Interviewer: What chemical problem does this site pose?

Designer: The target, a TonB family protein from Sphingomicrobium, presents exposed backbone beside hydrophobic and charged side chains. A binder has to replace water around all three. Every structure and outcome here comes from computation rather than measurement.

Interviewer: The target sequence is: MTIANLLLLLTAVQAQPPAPEAVNRTMEFIAARPEEAMVLGHYGRLTVRSRIAEGGQLNDLRVAKSSGSDLLDAATLADLEGGSVRGSEVGDIVDIEVDYLPFDQDNIREYSCRQATRDLTWWQSLSDQNTPRNSSIYRMLSGLLLIGTIDHGSPQKQAARYKAFGAHFATSIERCRARPDASFLTTAVTAD

The starting 64-residue minibinder, our first reference, is: MRVIGIKLASGQALFYEVDDNGNVVFDPEDEDELRAVIEALEKRFGVEFEYDPEEKIIRPKAPQ

Modelled complex:
């Protein structure tokens, strides 16, 4: 067996099974819910895994962690098809996190009780451990009330709204069911 | 340093670095690319953005 044949054997062994994937970088992809997902109340977070190819191209796109929605998972894979990353190294394995938010900063005041009801119902359908209080809807509204980006009132008024929101969130959901076209934000921060 | 992607009007998903101050680190290939990225950021976030060619960053314009 010649030296060249030994080198070919070593190369074949090294190329045989790929090493378990070690994620080199986590990235974020900013996307808004498609209308079909809004109608169904689908929202949430998923992770797509990819290998970086020449020119920073995203190759071998696959869902590493599902959102719980086949619709959102498929829409994300379609959106990422043909995408690229500046400054990446060829061969890197990346995780791309996508969070389909129930609402964004531009339309939070228009986030209806109807939509909130759909979204919270779906959230709770995913697991017996899911409650309205542990939803991203609660966390996002709570955080925005805390930093005051929703209301430009006095610090005293802001603190009162934050306290009322935390104390009455479950009751606010029930009030929302009676008023589907009302703003969820307004309903949630108002004691009555 | 974070890496954040957005979908451009063309339909292409592009990923950029974001520094610790929240600025998009960006060296455009031409003015058309710069305009496309700024338009996507403005549409997504609902605020105006500006490009600083000396620092090669895109940042939100100062709020009121």
């Amino acid at each position: 067996m010649t030296i060249a044949n030994l080198l070919l054997l070593l190369t074949a062994v090294q190329a045989q099974p790929p090493a378990p994937e070690a994620v080199n970088r986590t990235m974020e992809f900013i996307a808004a819910r498609p209308e079909e997902a809004m109608v169904l109340g689908h929202y949430g977070r998923l992770t797509v895994r990819s290998r970086i190819a020449e020119g920073g191209q995203l190759n071998d796109l696959r869902v590493a962690k599902s959102s719980g929605s086949d619709l959102l998972d498929a829409a994300t894979l379609a959106d990422l098809e043909g995408g690229s990353v500046r400054g990446s190294e060829v061969g890197d394995i990346v995780d791309i996190e996508v969070d389909y938010l129930p609402f964004d900063q531009d339309n939070i005041r228009e986030y209806s009780c109807r939509q909130a009801t759909r979204d919270l119902t779906w959230w709770q359908s995913l697991s017996d451990q899911n409650t309205p209080r542990n939803s991203s809807i609660y966390r996002m509204l709570s955080g925005l009330l805390l930093i005051g980006t929703i209301d430009h009132g006095s610090p005293q008024k802001q603190a009162a709204r934050y306290k009322a929101f935390g104390a009455h969130f479950a009751t606010s959901i029930e009030r929302c069911r009676a008023r589907p076209d009302a703003s969820f934000l307004t309903t949630a921060v108002t004691a009555d | 340093m974070r890496v954040i992607g957005i979908k451009l009007a063309s339909g292409q998903a592009l990923f950029y670095e974001v520094d610790d101050n929240g600025n998009v680190v960006f060296d455009p290939e031409d003015e058309d690319e710069l305009r496309a990225v700024i338009e996507a950021l403005e549409k997504r976030f609902g605020v105006e953005f500006e490009y600083d060619p000396e620092e090669k960053i895109i940042r939100p314009k100062a709020p009121q």

Round one makes the changes I6A, F15K and D27E. What do the original residues touch?

Designer: Binder Ile6 rests on target Ile30, and binder Asp27 hydrogen-bonds to target Arg86 through a backbone contact. Binder Phe15 nestles among target Met27, Phe29, Leu58, Leu80, Val85 and Ile96, pairing backbones with target Ser84 and Arg86. The combination is predicted to weaken binding greatly, leaving no reliable pose. Burying lysine's charge in that hydrophobic pocket is probably costly.

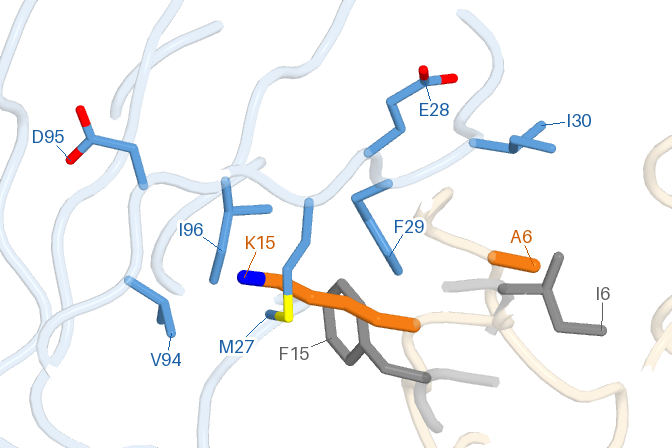
F15K and I6A near target Met27, Phe29, Ile30 and Ile96, with old side chains gray, new ones orange and target residues blue. Each close-up shows one of several predicted models, with close polar atoms joined by dashes; the discussion ignores those that don't recur across predictions.

Interviewer: What about F15S with E29R?

Designer: Binder Phe15 fills the pocket, while binder Glu29 grazes target Arg86. This variant is far less likely to bind, by the model, and cannot be placed confidently. Serine would leave the pocket largely empty.

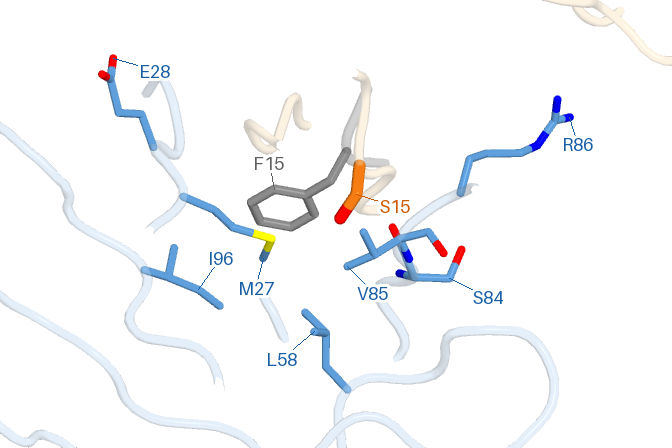
F15S near target Met27, Leu58, Val85 and Ile96.

Interviewer: And L14Q with F15H?

Designer: Binder Leu14, next to the pocket residue, only brushes target Ser84. The pair is computed to be very unfavorable, with no dependable pose. Histidine keeps a ring, but perhaps one too polar for these surroundings.

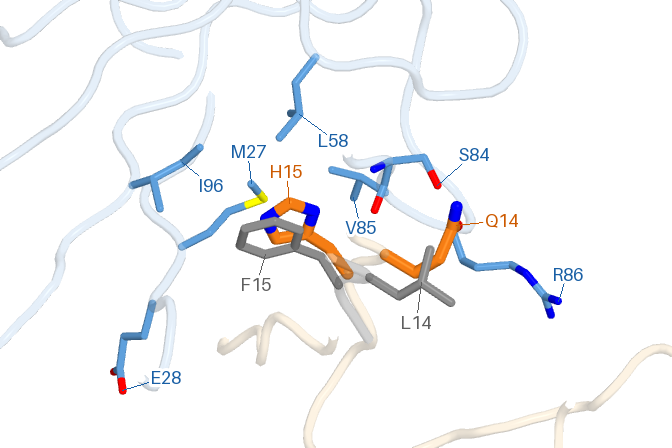
F15H and L14Q near target Met27, Ser84, Val85 and Ile96.

Interviewer: Round four brings A13Y and L14P.

Designer: Both lie on the binder's second strand, where Ala13 touches target Phe29 and Leu80 and pairs backbones with target Ser84. They are predicted to diminish binding sharply, and placement becomes uncertain. Tyrosine may crowd the interface, while proline, lacking an amide hydrogen, may distort the strand.

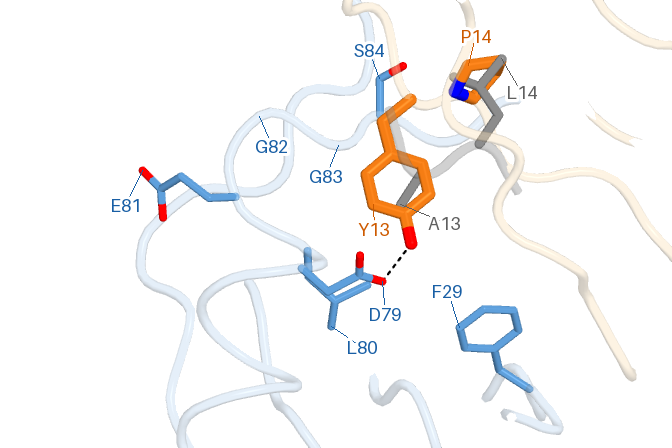
A13Y and L14P near target Phe29, Leu80 and Ser84.

Interviewer: How about G5M, A13V and E33Y?

Designer: Binder Gly5 forms backbone hydrogen bonds with target Glu28 and Ile30, binder Ala13 meets target Phe29 and Leu80, and binder Glu33 forms a salt bridge with target Arg86. Binding is predicted to weaken severely, without a convincing pose. Added bulk could pry the strands apart, and tyrosine cannot keep the salt bridge.

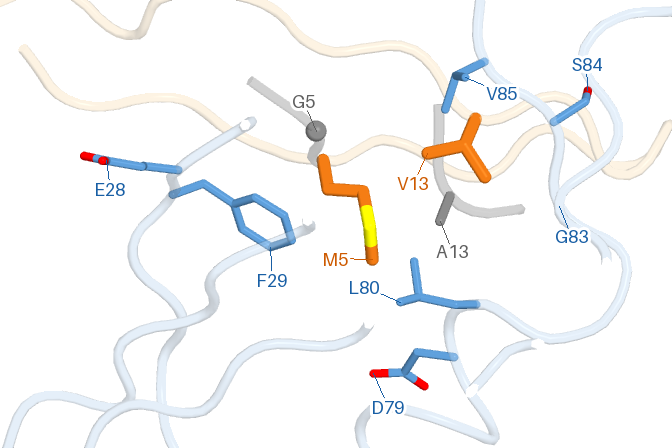
A13V and G5M near target Glu28, Phe29 and Leu80.

Interviewer: Suppose G5M comes with D27Y instead?

Designer: That alters the binder's strand-pairing glycine and its loop contact with target Arg86. The model finds this design much less likely to bind and settles on no pose. Methionine may not fit, though its partner change could also contribute.

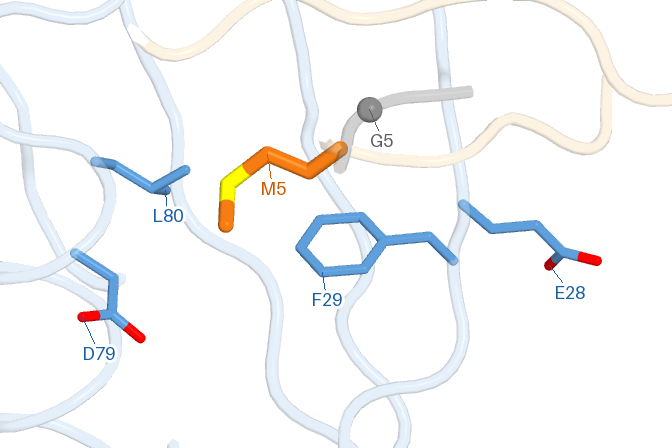
G5M near target Glu28, Phe29, Asp79 and Leu80.

Interviewer: Round seven tries V3T and E29K.

Designer: Binder Val3 lies against target Arg25 and Met27 and pairs backbones with target Glu28; binder Glu29 skims target Arg86. These changes are predicted to strengthen binding, giving a new reference. Binder Thr3 keeps the Met27 contact and the pairing, and hydrogen-bonds to target Arg25. Binder Lys29 still only skims Arg86, and binder Phe45 loosens from target Ile30. Threonine plausibly suits this partly polar spot by adding a hydroxyl to valine's shape, but neither change is tested alone.

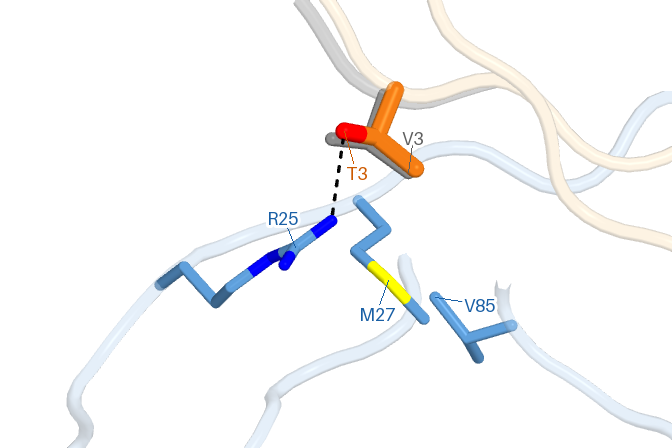
V3T near target Arg25, Met27 and Val85.

Interviewer: What happens with G5F and K7Y?

Designer: Binder Gly5 pairs with the target strand, and binder Lys7 forms a salt bridge with target Asp79. The result is computed to be strongly unfavorable, with no trustworthy pose. A charge pair is removed, and phenylalanine probably lacks room.

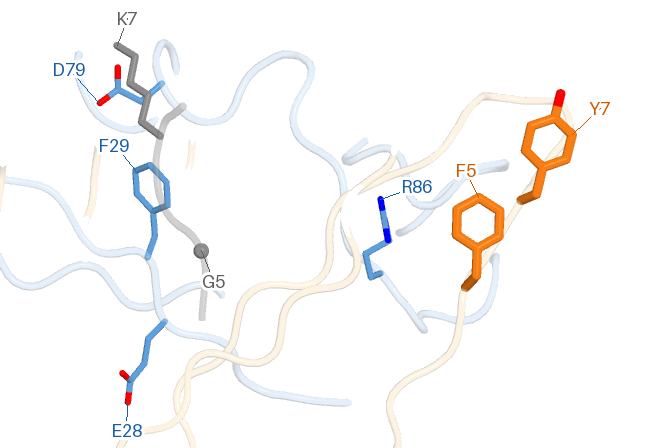
G5F and K7Y near target Glu28, Phe29 and Asp79.

Interviewer: And G5A with F15H?

Designer: These replace the binder's pairing glycine and pocket phenylalanine. They are predicted to diminish binding greatly. The binder takes a different pose, where neither new residue holds a steady target contact. Histidine could explain this, so alanine's own effect remains unclear.

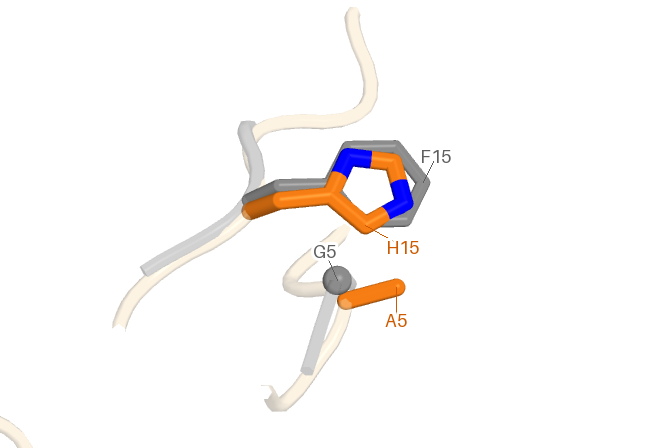
F15H and G5A, with no target residue close enough to draw.

Interviewer: Round ten combines I6A and F45Y.

Designer: In this reference, binder Ile6 lightly touches target Phe29 and Ile30, and binder Phe45 grazes Ile30. The variant is less likely to bind, by the model. Binder Ala6 keeps the faint contacts, binder Tyr45 brushes target Glu28 and Gln105, and binder Arg44 gains a salt bridge with Glu28. These contacts don't explain the decline; poorer packing within the binder is possible.

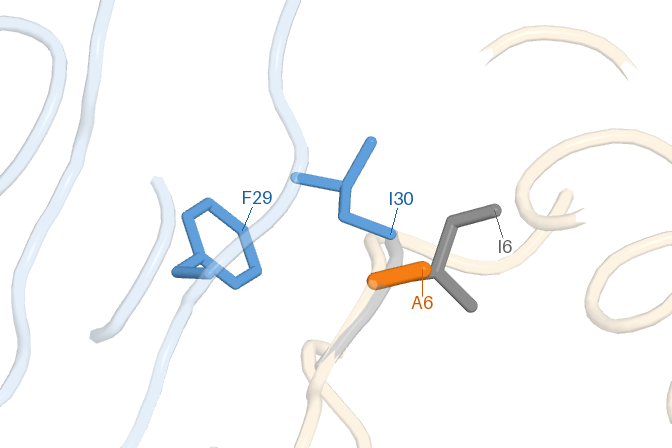
I6A near target Phe29 and Ile30.

Interviewer: What of I4N, A13Y and F15Y?

Designer: Binder Ile4 leans on target Ile30, binder Ala13 on target Phe29 and Leu80, and binder Phe15 occupies the pocket. A large weakening of binding is predicted, with no secure placement. Each change puts a polar group against hydrophobic surface, so any could be responsible.

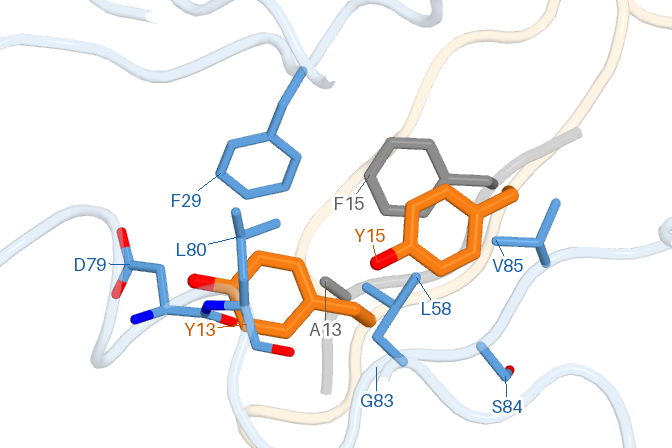
F15Y and A13Y near target Phe29, Leu58, Leu80 and Val85.

Interviewer: Then T3L with I4Y?

Designer: Binder Thr3 contacts target Arg25, Met27 and Glu28, while binder Ile4 covers target Ile30. The model rates binding far less likely and offers no firm pose. Replacing two beta-branched residues, which favor strands, with larger ones may disturb the pairing.

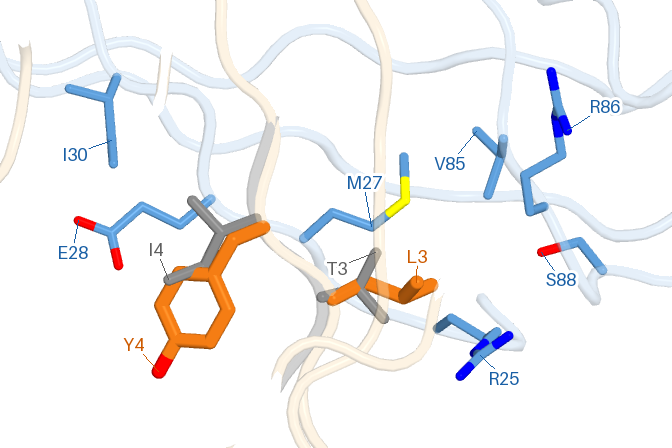
T3L and I4Y near target Arg25, Met27, Glu28 and Ile30.

Interviewer: Round thirteen has T3D and F15I.

Designer: Binder Thr3 and Phe15 both touch target Met27. Changing them this way is computed to be highly unfavorable, and the pose is unresolved. Aspartate suits strands poorly, and isoleucine, although hydrophobic, may not fill the pocket as a flat ring does.

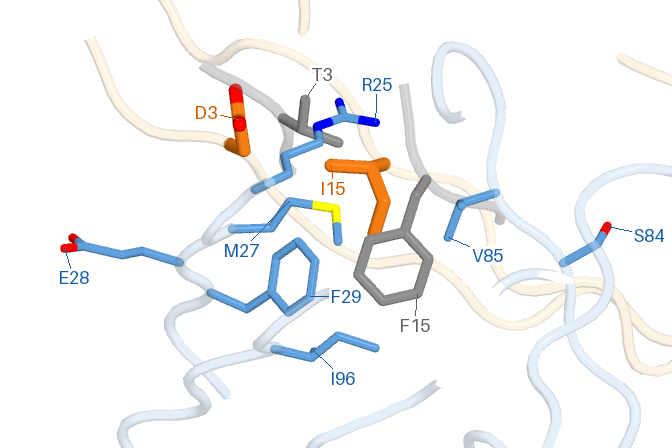
F15I and T3D near target Arg25, Met27, Phe29 and Ile96.

Interviewer: How do Q12K and R44Q fare?

Designer: Binder Gln12 brushes target Gly82, Gly83 and Ser84, and binder Arg44, on the helix, rests against target Ile30. The pair is predicted to boost binding and becomes the reference. Binder Lys12 grazes only Gly82, while binder Gln44 stays on Ile30. No new contact accounts for the gain, though the shift in charge might matter.

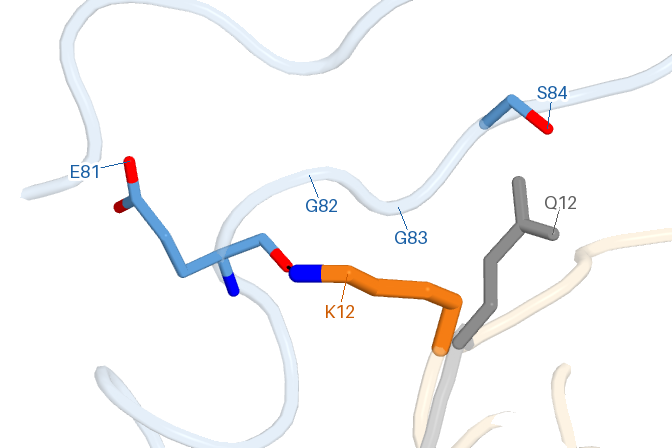
Q12K near target Glu81, Gly82, Gly83 and Ser84.

Interviewer: And T3Q with I4K?

Designer: Binder Thr3 now touches target Met27 and pairs with Glu28, without the Arg25 hydrogen bond; binder Ile4 meets target Ile30. These changes are predicted to weaken binding. Yet binder Gln3 keeps threonine's contacts and adds hydrogen bonds to target Arg25 and the Arg86 backbone, while binder Lys4 still reaches Ile30. Perhaps losing beta-branching costs more than the extra bonds repay.

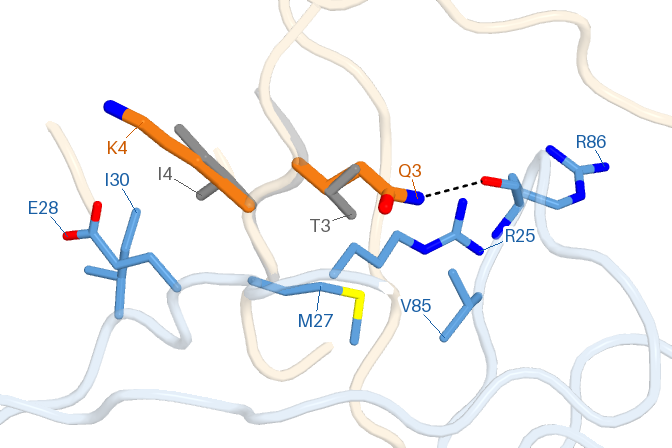
T3Q and I4K near target Arg25, Met27, Ile30 and Arg86.

Interviewer: Round sixteen makes Y16F, F26L and E55R.

Designer: Binder Phe26 lies against target Arg86, whereas binder Tyr16 and Glu55 have no lasting target contact. This design is more likely to bind, by the model, and takes over as the reference. Binder Leu26 retains the contact, binder Phe16 and Arg55 still make none, and binder Lys29 now also rests on Arg86. The loop may fit that arginine better, though no single change can be credited.

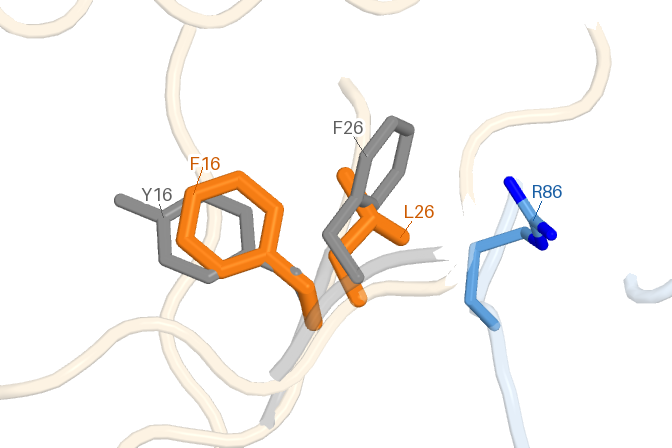
F26L and Y16F near target Arg86.

Interviewer: What about T3I, F15Y and K29L?

Designer: Binder Thr3 touches target Met27, binder Phe15 fills the pocket, and binder Lys29 meets target Arg86. The trio is predicted to diminish binding steeply, leaving no credible pose. Tyrosine's hydroxyl may lack space or a partner in the pocket, though the other changes could share the blame.

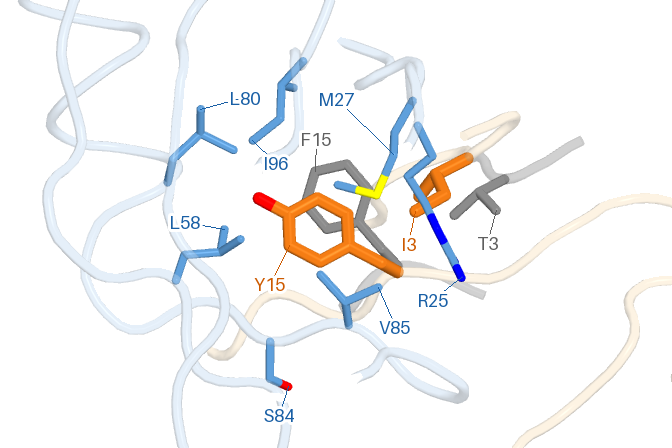
F15Y and T3I near target Arg25, Met27, Leu58 and Val85.

Interviewer: Which design comes out best?

Designer: The one from round sixteen, carrying V3T, Q12K, Y16F, F26L, E29K, R44Q and E55R. It is far more likely to bind than the start, by the model, and its interface is confidently predicted.

Its sequence is: MRTIGIKLASGKALFFEVDDNGNVVLDPKDEDELRAVIEALEKQFGVEFEYDPERKIIRPKAPQ

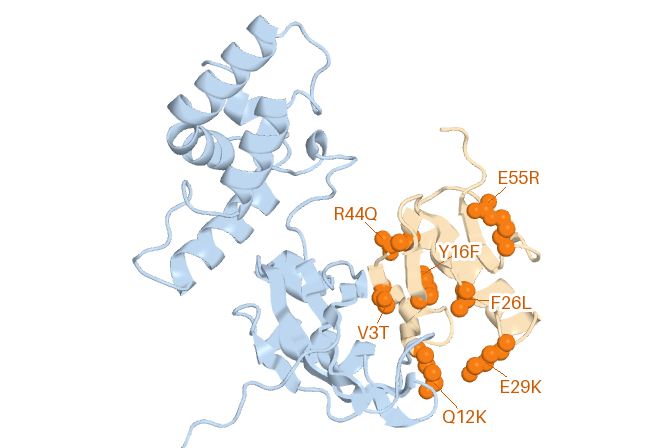
The final complex, with the target pale blue, the binder pale orange and side chains differing from the start as orange spheres.

Interviewer: So what does this target want from a binder?

Designer: The predictions favor backbone pairing with target Glu28, Ile30, Ser84 and Arg86, around binder Phe15 in the hydrophobic pocket. They favor keeping binder Gly5 and Ala13 small, a compact threonine at binder position 3, and hydrophobic Ile4 and Ile6 on the same strand. The best design also retains salt bridges from binder Arg2, Lys7 and Glu33 to target Glu28, Asp79 and Arg86, respectively. Binder Leu26, Asp27 and Lys29 surround that arginine, and binder Gln44 covers target Ile30.

The predictions argue against replacing binder Phe15, adding bulk at binder positions 5 and 13, or putting proline in a pairing strand. Because changes always come in groups, these preferences are inferences, strongest where several variants agree.